# Designing a minibinder against a Bacteroidota CIA30 domain protein

The target is a Bacteroidota protein containing an NADH:ubiquinone oxidoreductase intermediate-associated protein 30 (CIA30) domain.

Target sequence: MTIPVFLLAFLFPQATPPLSYDFGAAAGSDWRVIVDGVMGGLSSGKVELLDNSMVFTGSISLDNNGGFSSLRAPFGKYDLTQSRSVELRYRSTGGEFTFMMEKDRRFWIPYFALSLPDTGAEWVTLQVDLDTFDIRRLGEKTGATMEAKDLDDIIRIGFMKLDKKEGPFMLEVDYLTFME

Starting binder sequence: MSEELRKELEEVAKEFKKAGHPILAENALGYFDELEDEDDKKSFVEEVKKFRGKDPKKLKKFFDNMLQFGFQD

Backbone model:
């Protein structure tokens, strides 16, 4: 008895593809801007999808105890267990961004962070090992970094403008790809 | 019980208001009200209570993180 190849594929679990975002027409429409307006702040943010990128623009104001803007994926499960590194192609102005990964909705639980230097609007391709992400709690580095055990706990990722530099900012992301 | 936990948090919020942090005190109560799980509510109140009488810089940092990460969809 012979089983056709396409039927055999349905009998076996398919490997989960690595997490990847080719921003623009293919990805990014469910990412949302969250700003300090929920606490009375005056910072702004806007997301726009171009054909081949996602553009996050806005302005930071420290007035009214504000000082942040962010662009965040929806809450979900972001399985990184088959990944060792992440590659990000981006350009930015207006200061430093933080790429953030969260493991818990409770903000007093530690999270993982990578600083993204200002590129002066030049495109850069940044590739880093996941175990170089800082573990931070309540905004402070703990001195530890992300470990293999953390890779199946991620529930949200995003780009944060938290550097306390007032004024206009821009972040444009071509792609974000987690790799073996 | 949620009502008892909320009253406990209200007493701490009064202390924060007196210390010059009325907006942060209000946002702590608002964040509590968004929590659905009773254990999460209890954990939050216990975390907030750790900042009673603390250095204003540490208190501000805690509330900055609450505002930056605590109010999410």
């Amino acid at each position: 008895m012979t089983i056709p190849v396409f039927l055999l594929a349905f009998l076996f679990p398919q490997a989960t593809p690595p997490l990847s975002y080719d921003f623009g027409a293919a990805a990014g429409s469910d990412w949302r801007v969250i700003v300090d307006g929920v606490m009375g702040g005056l910072s702004s943010g806007k997301v726009e999808l171009l054909d081949n990128s996602m553009v996050f623009t806005g302005s930071i104001s420290l007035d009214n105890n504000g000082g942040f803007s962010s662009l965040r994926a929806p809450f979900g499960k972001y399985d990184l267990t088959q990944s060792r590194s992440v590659e990000l192609r981006y350009r930015s102005t207006g200061g430093e961004f933080t790429f953030m990964m969260e493991k818990d909705r409770r903000f007093w639980i530690p999270y993982f962070a990578l600083s993204l230097p200002d590129t002066g609007a030049e495109w850069v391709t940044l590739q880093v090992d996941l175990d170089t992400f800082d573990i931070r709690r309540l905004g402070e580095k703990t001195g530890a970094t992300m470990e293999a055990k953390d890779l199946d706990d991620i529930i949200r990722i995003g780009f944060m403008k938290l550097d306390k530099k007032e004024g206009p900012f821009m972040l444009e992301v071509d792609y974000l790809t987690f790799m073996e | 019980m949620s009502e008892e936990l909320r009253k406990e948090l209200e007493e701490v919020a009064k202390e924060f208001k007196k210390a010059g942090h009325p907006i942060l005190a209000e946002n702590a109560l608002g964040y509590f009200d968004e929590l659905e799980d009773e254990d999460d509510k209890k954990s939050f109140v216990e975390e907030v209570k750790k900042f009673r009488g603390k250095d204003p810089k540490k208190l501000k940092k805690f509330f900055d993180n609450m505002l930056q990460f605590g109010f999410q969809d």

All structures and effects here are computed rather than measured, with each outcome drawn from a comparison of predicted interfaces.

## Helix 3 and the target's R106 and W108

The first variant makes the change D40->Q in the binder's helix 3, and predicted affinity decreases relative to the starting design, our baseline. D40 lies against the target's R106 and forms a salt bridge with it. With glutamine, which is longer and uncharged, the model cannot place the binder reliably. Either the charge or the short reach of aspartate may matter.

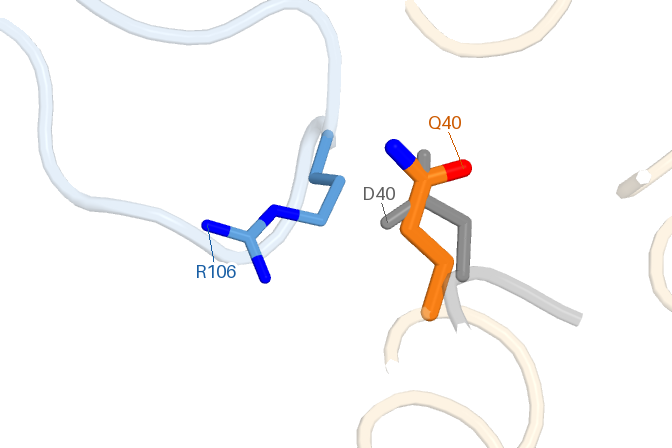
D40->Q beside target R106, with the old side chain in gray, the new one in orange and target residues in blue. In every panel, a dashed line is a polar contact in that particular model; the text follows the consensus of the predictions, so the two can differ.

Further along the same helix, E47->Q is predicted to impair binding. E47 rests on the target's W108 and pairs with its R137. Glutamine keeps the shape but removes the charge, and the predicted complex becomes uncertain, which suggests that the salt bridge helps position this helix.

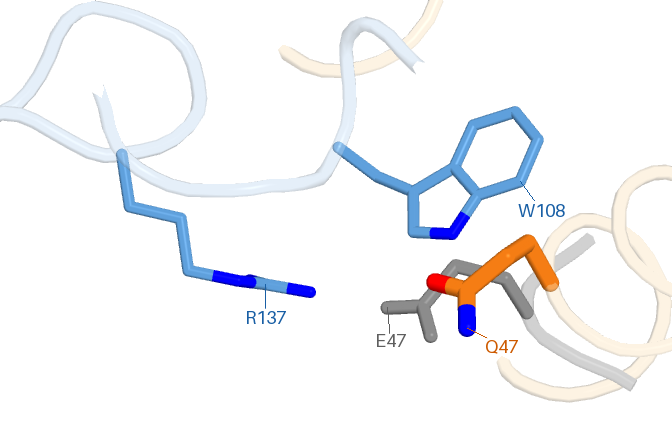
E47->Q with target W108 and R137.

## Helix 4 and the C-terminal tail

F71->L, in the binder's tail, leaves predicted affinity about the same. The phenylalanine only grazes the target's I34 and V38, and leucine makes no lasting contact. The salt bridge from binder D73 to target R156 also disappears, so neither interaction seems essential here. The baseline keeps F71.

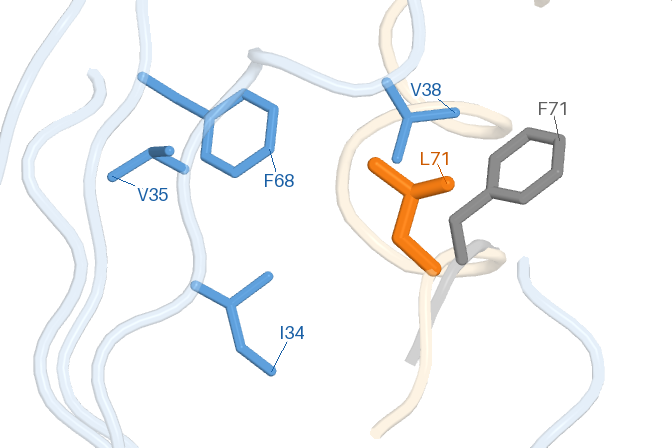
F71->L near target I34, V35, V38 and F68.

With D40->E + F62->Y, the binder is less likely to bind, by the model. The first change lengthens the acid facing target R106. The second adds a hydroxyl to a helix 4 ring that sits against target F107 and L138, where a polar group could be costly to bury. No dependable arrangement emerges, and the two effects cannot be separated.

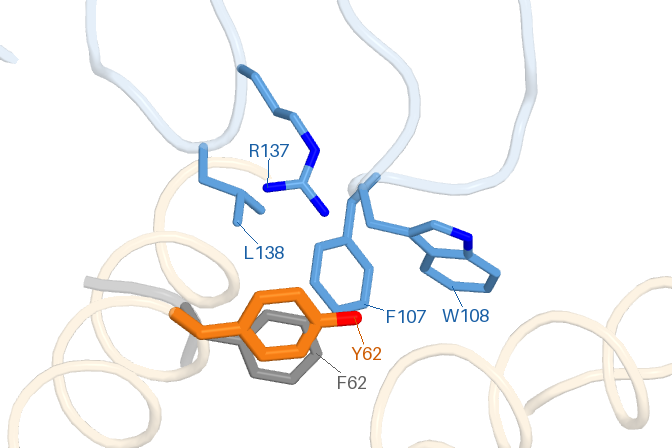
F62->Y among target F107, W108, R137 and L138.

F69->D ranks lower than the baseline. From helix 4, F69 reaches the target's M100, Y111 and M160, a largely hydrophobic patch on its strands. Aspartate removes the ring and offers that patch a charge, which plausibly explains why the model no longer settles on a binding mode.

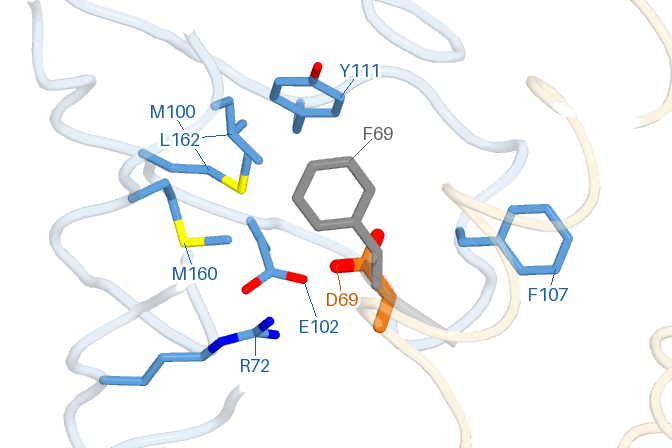
F69->D with surrounding target residues, including M100, Y111 and M160.

Next door, Q68->N has no appreciable effect on predicted affinity. Both amides lie against the target's F68 and L162, and both keep a backbone hydrogen bond to its R72. The shorter side chain appears to serve equally well, but Q68 stays in the baseline.

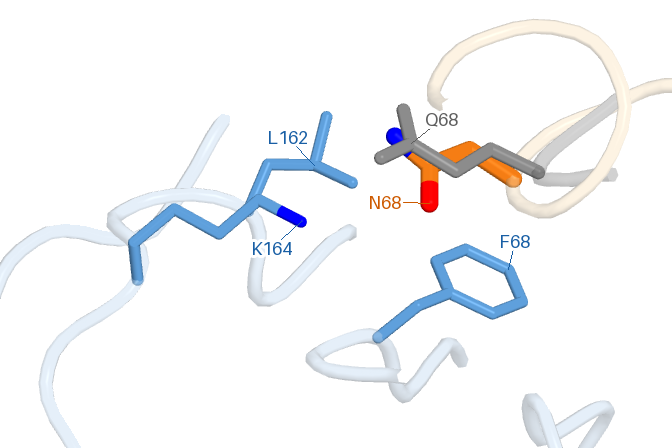
Q68->N beside target F68, L162 and K164.

Predicted affinity is lower for D64->K + F69->D. Binder D64 forms a salt bridge with target K164, so lysine would replace attraction with repulsion, while position 69 again loses its ring. The binder's placement is uncertain. Since F69->D does this on its own, we learn little about the charge reversal.

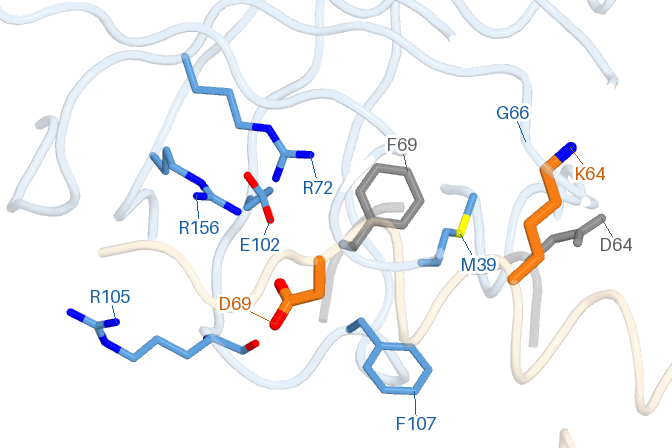
D64->K + F69->D, with target residues including M39, R72, E102 and F107.

Back in the tail, Q72->Y ranks about level with the baseline and is not kept. Glutamine hydrogen-bonds to the target's R156, whereas tyrosine leans on its F75. The aromatic contact may roughly compensate for the lost polar one.

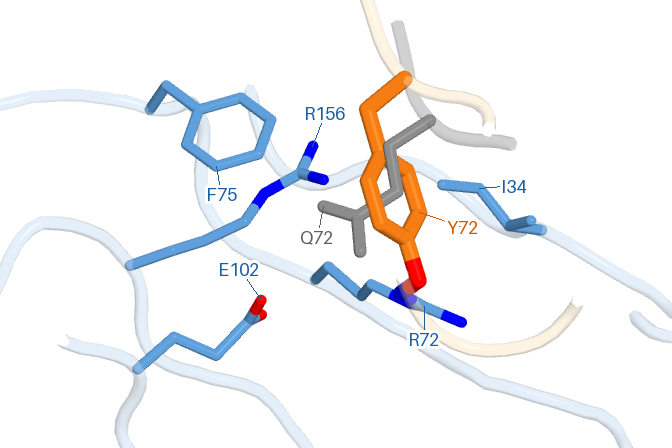
Q72->Y near target R72, F75, E102 and R156.

## The target's M39 and its loops around F107

N27->L, in the binder's helix 2, is predicted to improve binding. Asparagine hardly reaches the target's M39, but leucine settles against it. The two residues are similar in size, so the likely benefit is a nonpolar surface that suits methionine. Elsewhere, binder F69 gains contact with target E102. This variant becomes the baseline.

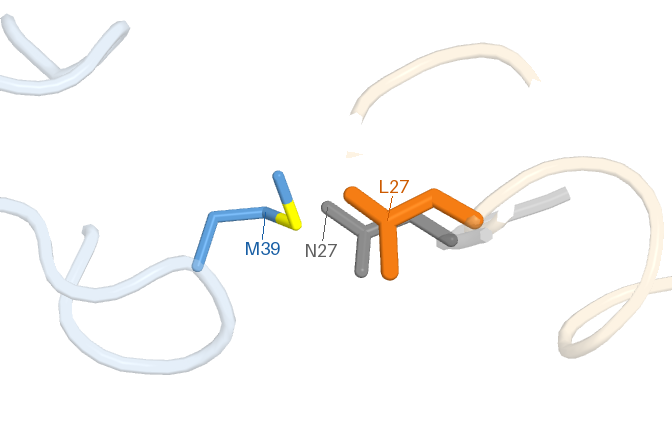
N27->L beside target M39.

S43->L + N65->H brings a large decrease in predicted affinity. In helix 3, S43 touches and hydrogen-bonds to target W108, whereas leucine cannot form that bond and contacts R106 instead. In helix 4, the binder's N65 hydrogen-bonds to the backbone of target L138 and G139. Histidine bonds to the backbone of F107 instead and lies against F107, Y111 and L138.

Binder L27 also loses target M39. The bulkier side chains may shift the binder, although the cost cannot be assigned to either alone.

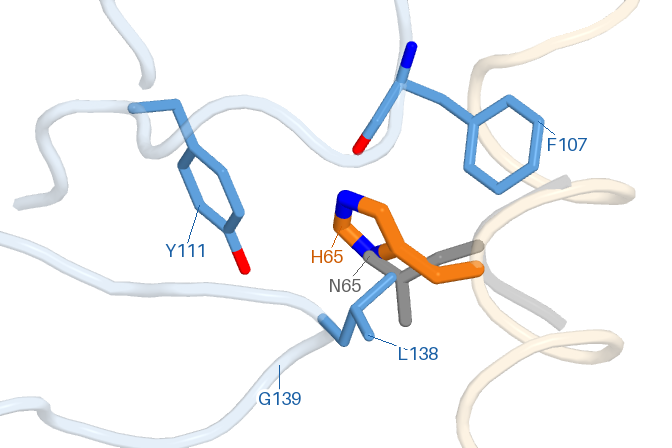
N65->H among target F107, Y111, L138 and G139.

On its own, D40->E lowers predicted affinity. Glutamate still touches the target's R106 but does not form the salt bridge, and binder Q72 loses a hydrogen bond to target E102. Charge alone is evidently not enough. Glutamine and glutamate are both a carbon longer than aspartate, so length may be their shared problem.

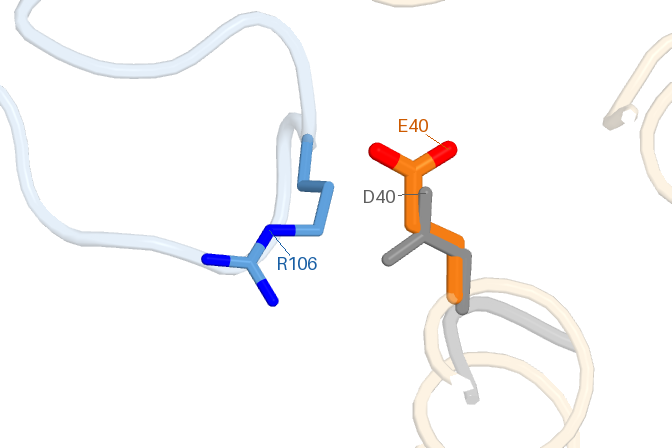
D40->E beside target R106.

## The target's N65 loop and the binder's tail

For F63->Y + Q72->N, predicted affinity is much higher. In helix 4, F63 has no persistent target contact, while tyrosine lies against the target's M39 and N65 and hydrogen-bonds to the backbone of that N65, presumably through its hydroxyl. In the current baseline, binder Q72 hydrogen-bonds to target R72, E102 and R156 and rests on R72 and F75. The shorter asparagine keeps the bonds to the arginines and the contact with F75.

Additional contacts join binder I23 to target N65, binder E26 to target M39, and binder L67 to target V38. Tyrosine is a tempting explanation for this closer fit, but neither change is tested alone. Both enter the baseline.

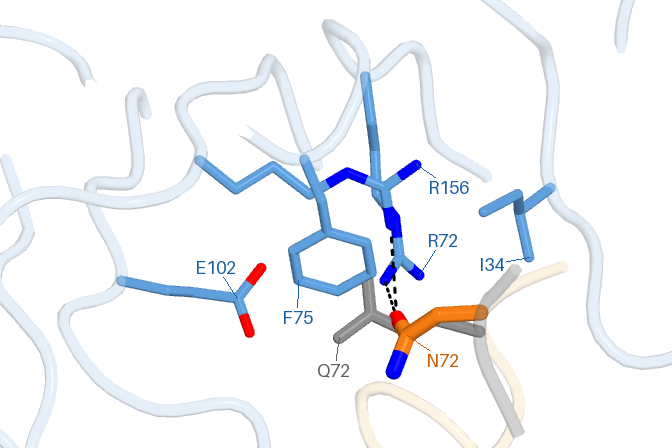
Q72->N with target I34, R72, F75, E102 and R156.

D40->Q + D73->E ranks far lower. In this baseline, D40 touches target R106 without a salt bridge, and the terminal D73 only brushes target F75. Q40 leaves R106 and just reaches W108, E73 finds no steady partner, and binder S43 loses both its contact and its hydrogen bond with W108. A disturbed helix 3 would agree with the earlier results at position 40, though a contribution from E73 cannot be excluded.

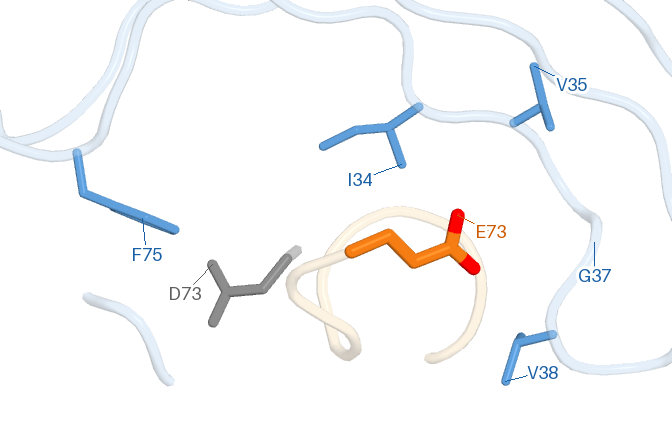
D73->E near target I34, V38 and F75.

Predicted affinity is essentially unchanged by I23->K in helix 2. Isoleucine contacts the target's N65, while lysine lies on its M39, probably through the nonpolar part of its chain. Binder Y63 loses its M39 contact and its bond to the target backbone, and binder S43 no longer rests on W108. The contacts do not explain why these losses cost so little, but they caution against crediting the Y63 hydrogen bond with the earlier gain. I23 is retained.

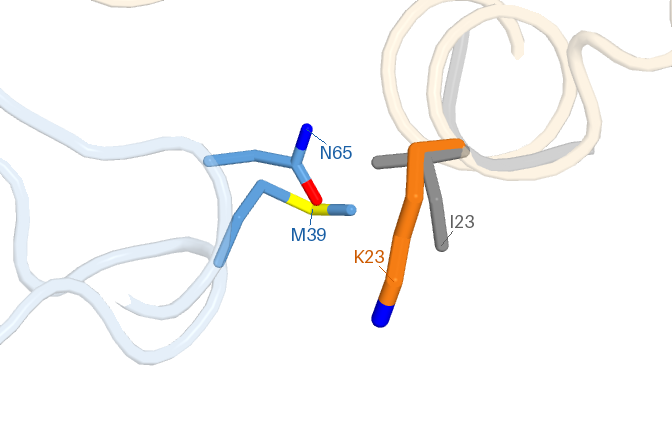
I23->K with target M39 and N65.

## The faces of helices 3 and 4

F44->Y + F71->L is predicted to impair binding severely. F44, in helix 3, lies against target F107 and W108, but tyrosine keeps only W108. F71 now rests on target V38, whereas leucine merely skims V38 and nearby residues. Binder F69 gains target L162, but the binder's I23, E26 and L27 all lose their contacts with target N65 or M39.

The earlier tolerance of F71->L casts suspicion on the new hydroxyl at 44. However, F71 is more engaged in this baseline, so either change could be responsible.

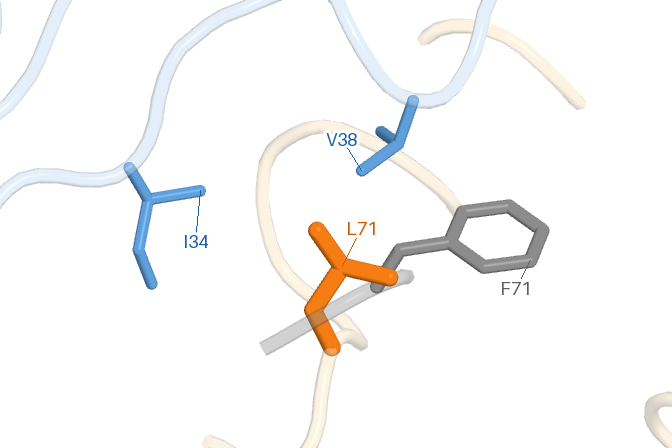
F71->L beside target I34 and V38.

With D64->E in helix 4, predicted affinity decreases sharply. The salt bridge to target K164 survives, and binder N72 gains contact with target I34, but binder I23 and E26 lose target N65 and M39. One possible reading is that the longer acid keeps its partner by displacing the binder, at the expense of helix 2.

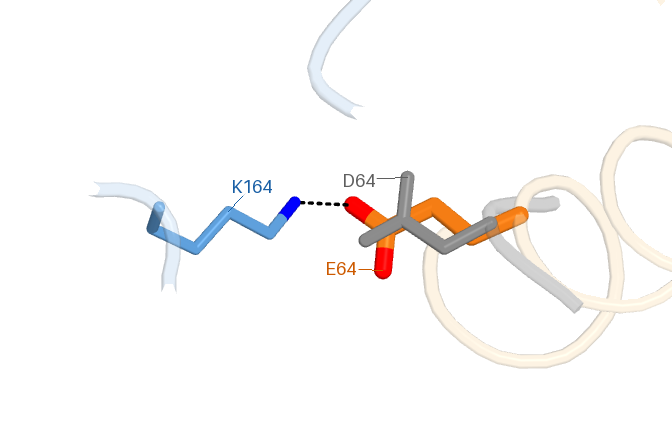
D64->E beside target K164.

F62->V makes the binder much less likely to bind, by the model. The phenylalanine spans target F107 and L138, while the small, branched valine scarcely reaches L138. The binder's N65 trades its bond to the L138 backbone for one to F107, binder D40 leaves target R106, and binder I23 picks up target M39. Hydrophobicity alone seems insufficient: the ring probably fills space that keeps its neighbors in position.

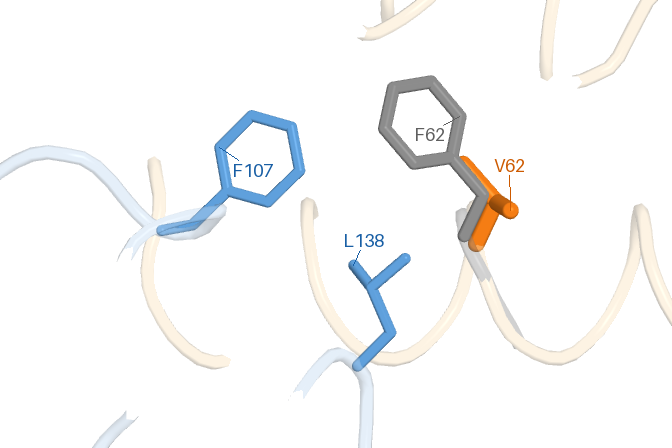
F62->V with target F107 and L138.

## What the target wants from a binder

The best design carries N27->L + F63->Y + Q72->N. It ranks far higher than the start, and its interface is predicted with confidence.

Final binder sequence: MSEELRKELEEVAKEFKKAGHPILAELALGYFDELEDEDDKKSFVEEVKKFRGKDPKKLKKFYDNMLQFGFND

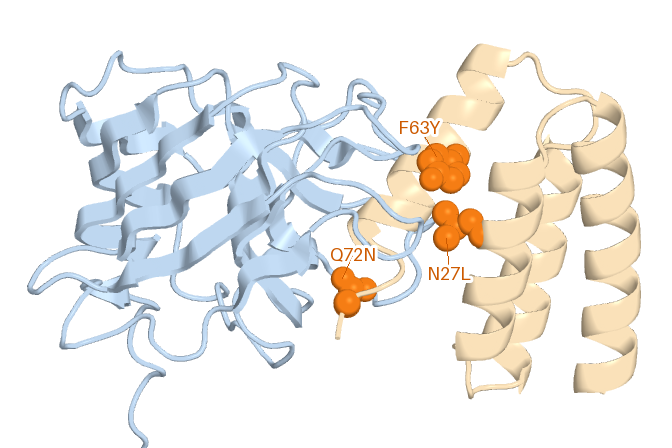
The final complex, with the target in pale blue, the binder in pale orange and the side chains that differ from the start as orange spheres.

The predictions favor large nonpolar side chains on the target's hydrophobic patches. Binder F62 covers target F107 and L138, and binder F69 covers target M100, Y111 and M160. These have the most direct support, since shrinking the first or charging the second lowers predicted affinity. Binder Y31, F44 and M66 also surround target F107, though none is changed alone. Near target M39, the model prefers leucine to asparagine at binder position 27, and it favors tyrosine at 63 when paired with asparagine at 72.

Polar positions appear to need the right length as well as the right chemistry. The predictions favor aspartate at binder positions 40 and 64, facing target R106 and K164, and glutamate at 47, facing target R137. Small hydrogen-bonding residues at binder positions 43 and 65 suit target W108 and the L138–G139 backbone, although that evidence comes from a double change. Binder positions 23, 68 and 72 each accept an alternative with little predicted effect.

The changes to avoid, by the model, are lengthening the binder's D40 or D64, neutralizing E47, and removing the rings at 62 or 69. Adding hydroxyls at 44 or 62 and enlarging 43 or 65 are also suspect, on less direct evidence.